Biochemist: The target is the sulfur carrier subunit of molybdopterin synthase from Bacillales: MISILFFAQLQESMGQAQMEVPLAGKTVAEVKAWLEKEYPLLSLGQVMTAVNEEFARDQTIVNEGDQVAFIPPISGG

The starting design is a 68-residue minibinder: SKFREAALKFAEKTAKSIKDEYPGGVESLFLNILDAFKTGHPKTAKAFIRTEEEKRLYEALLEAWKNQ

In silico complex, binder last:
């Protein structure tokens, strides 16, 4: 199990700020793809990703118990 | 507030360093930093740090949060 944190408008799209998913051992790219398949209105193409409070690239492998934050750009106006 | 000022200063500095990895601007980053602290995830903002100066700014931000 890994924990996913959704920031800004992603929280609104998901209706929750956090969820647990059985994706330990996957890459960040695979986690994003899984989420977009399960939640087609979610868009993760422009997010910055943090794994355990450190910047992570799409090829980073997430492990059991990891916290994965998706931090989208927010339009200021 | 001293927290809000520290968050803006941190956002201004880190936005320049991470522009290739984060398509939002300073305002977007500032709002995400505020959200991280207010939702109980202040350490998530450490992902924006790229330099020692930015690390010092984060530490000042964290201290300002604790003192309000």
């Amino acid at each position: 199990m890994i924990s996913i944190l959704f920031f800004a408008q992603l929280q609104e799209s998901m209706g929750q700020a956090q969820m647990e998913v059985p994706l330990a051992g996957k890459t960040v790219a695979e986690v994003k793809a899984w989420l977009e398949k399960e939640y087609p209105l979610l868009s993760l193409g422009q997010v910055m990703t943090a794994v355990n409070e450190e910047f992570a690239r799409d090829q980073t492998i997430v492990n059991e118990g990891d916290q994965v934050a998706f931090i989208p750009p927010i339009s200021g106006g | 507030s001293k927290f809000r000022e520290a968050a803006l200063k941190f956002a201004e500095k880190t936005a320049k360093s991470i522009k290739d990895e984060y398509p939002g601007g300073v305002e977007s980053l500032f709002l995400n930093i505020l959200d991280a602290f207010k939702t109980g995830h202040p350490k998530t903002a450490k992902a924006f740090i790229r330099t020692e100066e930015e690390k010092r700014l984060y530490e000042a931000l964290l201290e300002a949060w604790k003192n309000q």

Where do they meet?

Structural biologist: The binder's second and third helices and nearby loops cover the target's strand residues L5, F7, M48 and I71. They also reach two target loops, E53 to F55 and P72 to I74. All structures and outcomes here are computed predictions, untested by experiment.

Biochemist: The first trial is Y22R/K43Y. What do those binder residues touch?

Structural biologist: Y22, in a loop, lies against the target's M48, P72 and P73 and hydrogen-bonds to the P72 backbone. K43, in helix 3, meets target E53. The predicted effect is negative, and the variant has no reliable placement. Arginine may suit that nonpolar patch poorly, but either change could be responsible.

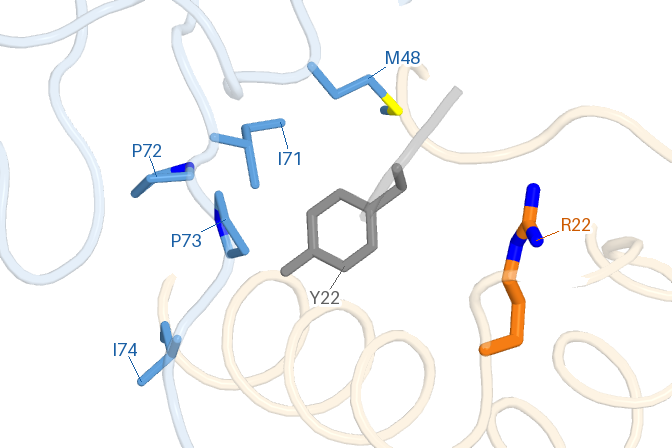
Y22R overlaid on the earlier pose near target M48, P72 and P73, with the old side chain gray, the new one orange and target residues blue. Each close-up shows one of several predicted models, with close polar atoms joined by dashes; the text goes by what most predictions agree on, which may be fewer bonds.

Biochemist: What about N32L, in helix 2?

Structural biologist: N32 touches target I71 and I74 and hydrogen-bonds to the backbone of P72. The calculation disfavors leucine and leaves the binding position uncertain. Although similar in size, leucine lacks the amide, so the hydrogen bond probably matters even among these greasy neighbors.

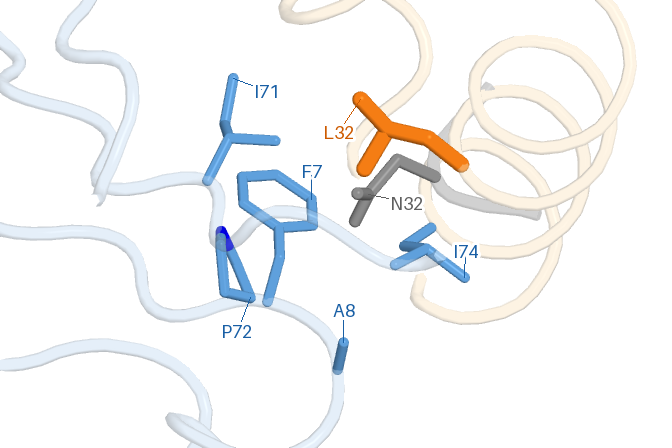
N32L beside target I71, P72 and I74.

Biochemist: And S28A, a turn earlier?

Structural biologist: S28 rests against target I74 and hydrogen-bonds to its backbone. The variant is expected to be a weaker binder, so the starting design stays. No clear docking emerges, perhaps because the serine hydroxyl helps pin this target loop.

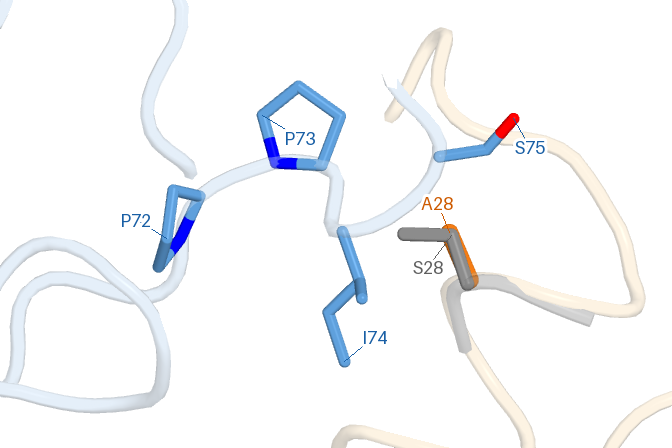
S28A near target P72, P73, I74 and S75.

Biochemist: How does A36I fare?

Structural biologist: A36, in helix 2, touches target F7. The predicted effect is strongly positive, making this the best design so far. Isoleucine reaches both F7 and I71, likely filling hydrophobic space that alanine leaves empty. Binder H41, T44 and K46 gain contacts with target F7, I71 and E53, respectively. Meanwhile, binder Y22 loses its contact with target M48 and its bond to P72, and binder P23 leaves target P73.

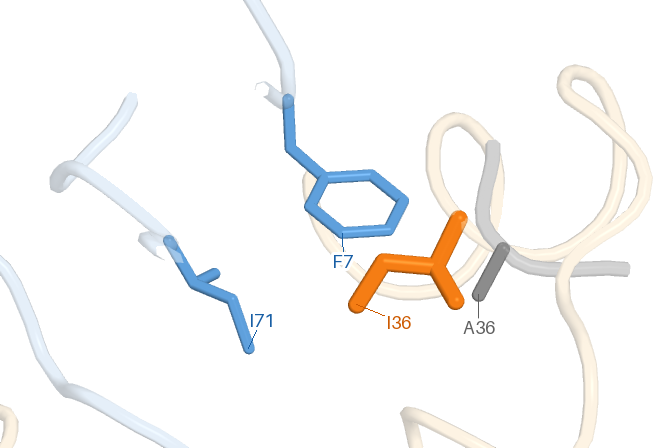
A36I with target F7 and I71.

Biochemist: With I36 carried forward, what does H41W do?

Structural biologist: H41 sits in a loop against target L5 and F7. Tryptophan is disfavored by the calculation. It keeps both partners and adds target Q67, so the contacts alone don't explain the result. The larger ring may be awkward to accommodate.

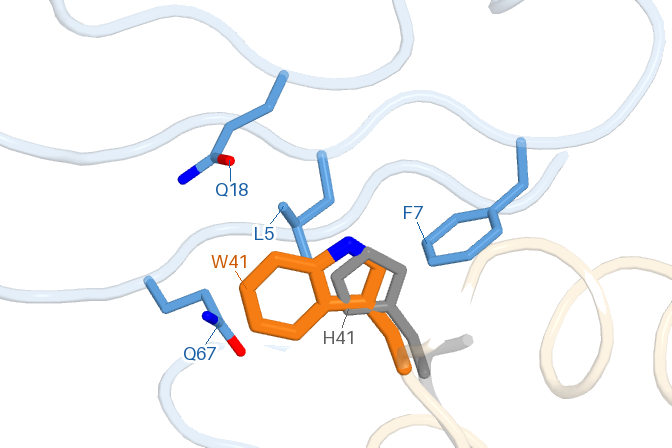
H41W among target L5, F7, Q18 and Q67.

Biochemist: What happens with E27N?

Structural biologist: E27, in helix 2, only grazes target G76. The variant is expected to be a much weaker binder and cannot be placed with confidence. So faint a contact hardly accounts for that, though the lost charge or asparagine's poorer fit to a helix might contribute.

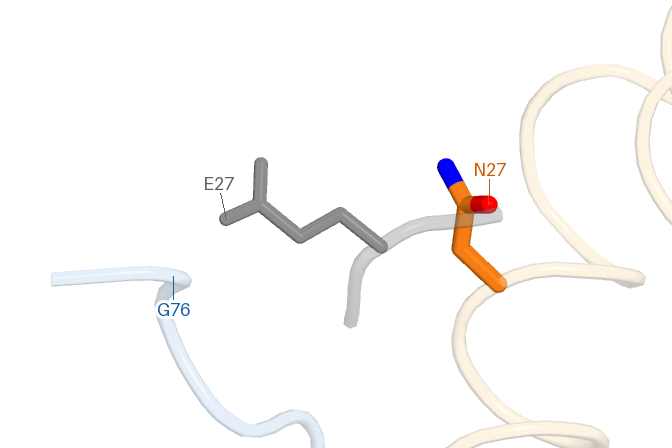
E27N superimposed on the earlier pose near target G76.

Biochemist: And K16P, in helix 1?

Structural biologist: K16 makes no lasting contact with the target. The calculation favors proline, which joins I36 in the best design so far. Proline has no stable target partner either, so the contacts offer no explanation. It often disrupts helices, but its restricted backbone might suit the local shape here.

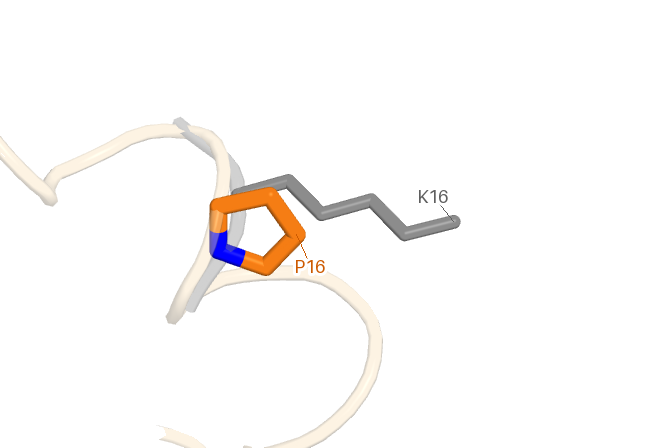
K16P, with no target residue close enough to draw.

Biochemist: What about L8K/K13S, in the same helix?

Structural biologist: Neither original residue consistently reaches the target. The predicted effect is about neutral, and the pair is not kept. The replacements also stay off the interface, which may explain the tolerance, although binder Y22 gains a hydrogen bond to the backbone of target I74.

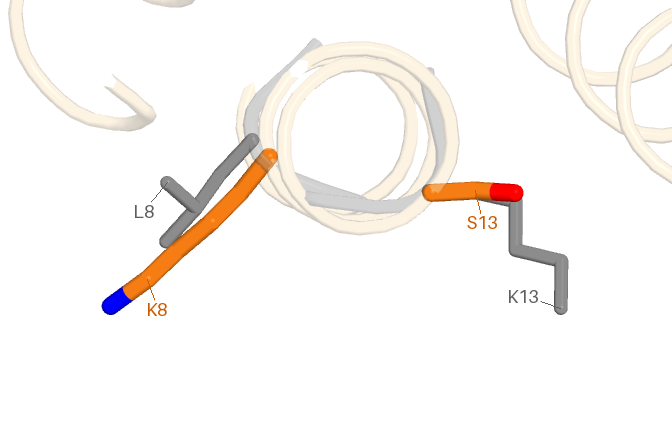
L8K/K13S, with no target residue near enough to show.

Biochemist: How does D35E/A47K compare?

Structural biologist: D35, in helix 2, hydrogen-bonds to the backbone of target A8. A47, in helix 3, touches target E54 and shares a backbone-to-backbone hydrogen bond with E53. The pair is strongly disfavored, with no dependable arrangement of the complex. Lysine may be too bulky despite the nearby acids, or glutamate too long for aspartate's bond; this trial can't separate them.

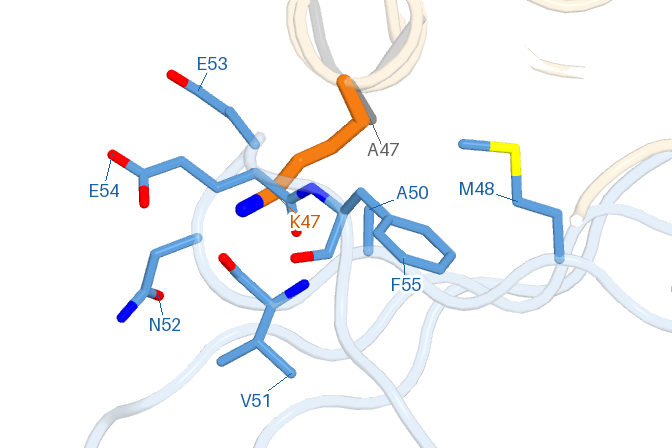
A47K laid onto the earlier pose near target A50, E53, E54 and F55.

Biochemist: And A47M on its own?

Structural biologist: It replaces that same alanine beside target E53 and E54, and the predicted effect is negative. Methionine preserves those interactions and adds target M48, A50, F55 and I71. Touching more need not mean fitting better: a close approach between backbones plausibly suits a small side chain.

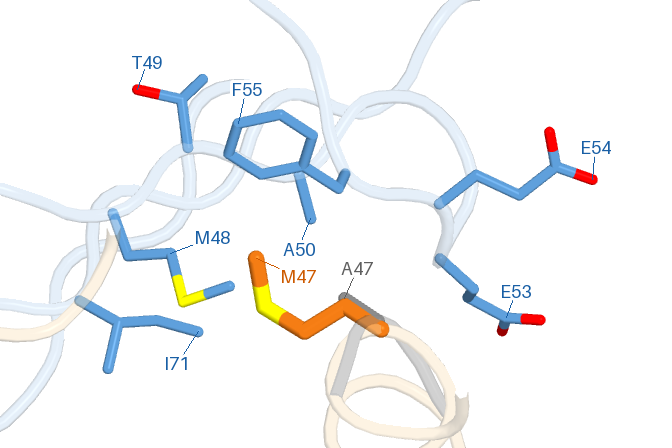
A47M amid target M48, A50, E53, E54, F55 and I71.

Biochemist: What does Y22E do?

Structural biologist: In the best design so far, Y22 lies against target M48 and P73. Glutamate is expected to give a far weaker binder, and its contacts can't be assigned reliably. As with arginine earlier, a charged group probably substitutes poorly for an aromatic ring against methionine and proline.

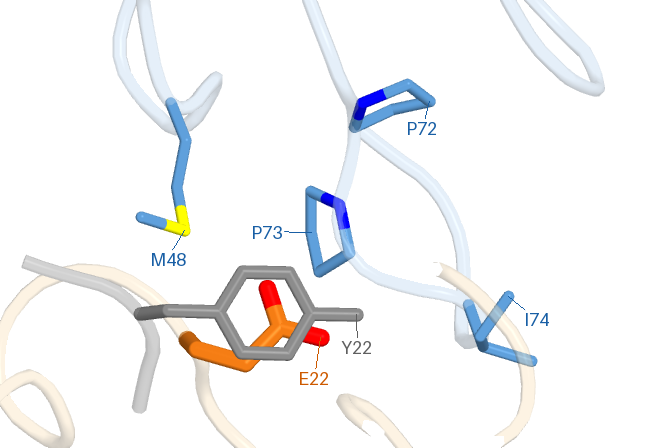
Y22E overlaid on the earlier pose beside target M48, P72, P73 and I74.

Biochemist: How about T44Y, in helix 3?

Structural biologist: T44 nestles against target F7 and I71. The calculation disfavors this change. Tyrosine keeps F7, leaves I71 and spreads over target L5, A50, E53, A69 and Q67, hydrogen-bonding to Q67. However, binder K46 loses target E53, and binder A47 loses both its backbone bond to E53 and its contact with E54. The ring seems to pry helix 3 away from that loop.

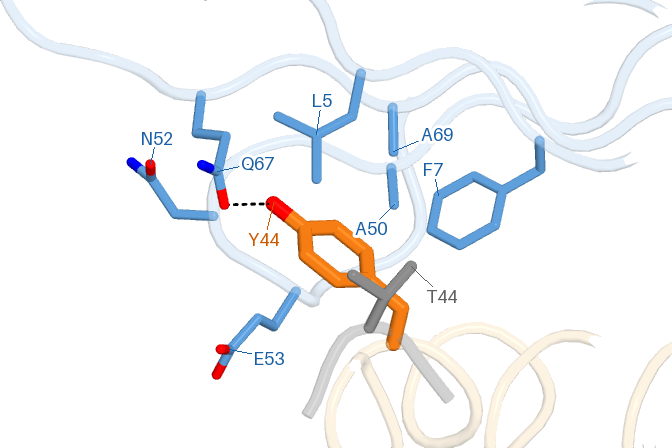
T44Y with target L5, F7, A50, E53, Q67 and A69.

Biochemist: What comes of F30Y/T39S?

Structural biologist: Both are in helix 2, where F30 has no persistent target contact and T39 just brushes target F7 and Q11. The predicted effect is positive, so both changes are carried forward. Y30 stays off the interface, S39 skims F7, and binder Y22 gains a hydrogen bond to the backbone of target I74. That bond also appears in the neutral L8K/K13S trial, so it is an incomplete explanation, and neither change can take the credit alone.

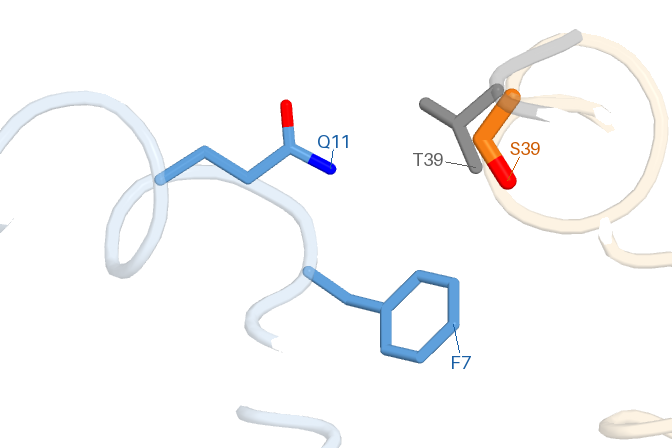
T39S near target F7 and Q11.

Biochemist: And F48L, in the binder's third helix?

Structural biologist: Binder F48 spans the target's M48 and I71. Leucine is heavily disfavored by the calculation. It retains only M48, and binder Y22 loses its bond to target I74. Being hydrophobic is apparently insufficient without the ring's reach.

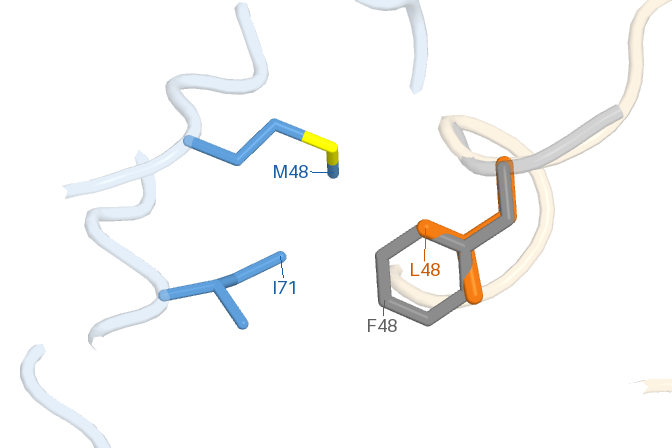
Binder change F48L beside target M48 and I71.

Biochemist: What about T44S?

Structural biologist: Threonine again starts against target F7 and I71. The predicted effect is strongly negative. Serine holds F7 but loses I71, while binder I18 picks up target M48. Threonine's methyl group likely fills a small hydrophobic space. Taken with tyrosine, this suggests a narrow size preference.

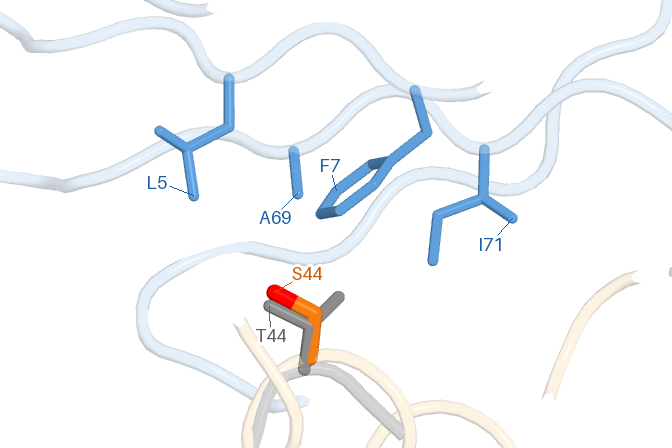
T44S near target L5, F7, A69 and I71.

Biochemist: How does E21H/F48M turn out?

Structural biologist: E21, in helix 1, leans on target F55, and binder F48 contacts target M48 and I71. This variant is expected to be a much weaker binder, with no trustworthy placement. Losing the phenylalanine ring could explain it, consistent with F48L, but E21H may also contribute.

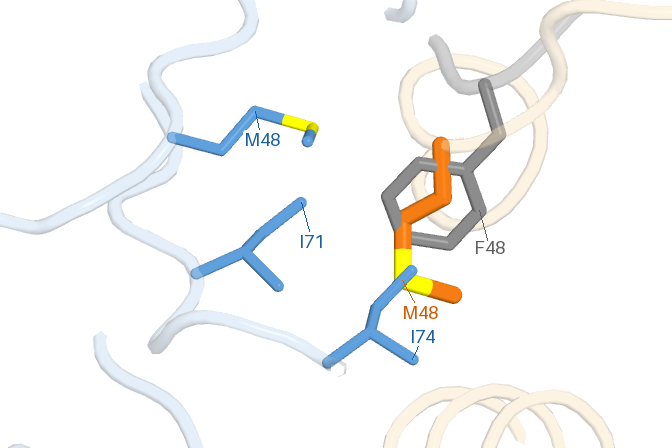
Binder change F48M superimposed on the earlier pose near target M48, I71 and I74.

Biochemist: Which design is best overall?

Structural biologist: The one carrying K16P/F30Y/A36I/T39S: SKFREAALKFAEKTAPSIKDEYPGGVESLYLNILDIFKSGHPKTAKAFIRTEEEKRLYEALLEAWKNQ

It is strongly favored over the starting design, and its interface is predicted with confidence.

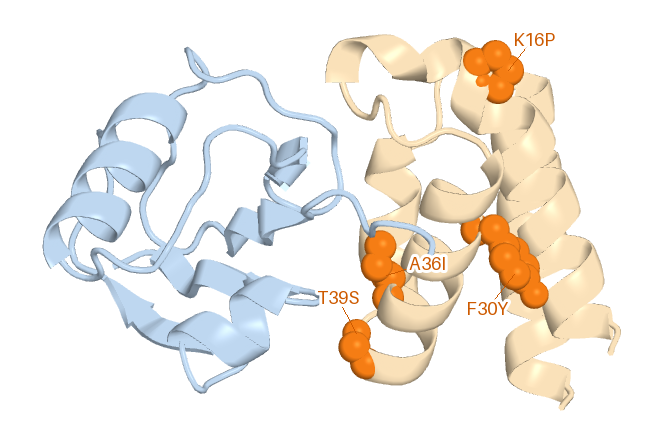
The final complex, with the target pale blue, the binder pale orange and the K16P/F30Y/A36I/T39S side chains as orange spheres.

Biochemist: So what does this target want from a binder?

Structural biologist: The predictions favor closely fitted nonpolar contact over the target's F7, I71 and M48. On the binder, that means a branched hydrophobic isoleucine at 36, compact threonine at 44 and aromatic phenylalanine at 48, all converging on target I71. Binder H41 covers target L5 and F7 alongside.

Around that center, they favor hydrogen bonds to the target's backbone: from binder Y22 and S28 to I74, from N32 to P72, and from D35 to A8. Y22 also supplies a ring against target P73. A small alanine at binder position 47 bonds backbone to backbone with target E53, which forms a salt bridge with binder K46, while binder E21 and R50 meet target F55.

The calculations disfavor extra bulk at binder positions 41, 44 and 47, trimming 44 or 48, removing the polar groups at 28 or 32, and putting a charge at 22. Positions with little or no contact deserve care too, since the predictions prefer proline to lysine at 16 and glutamate to asparagine at 27.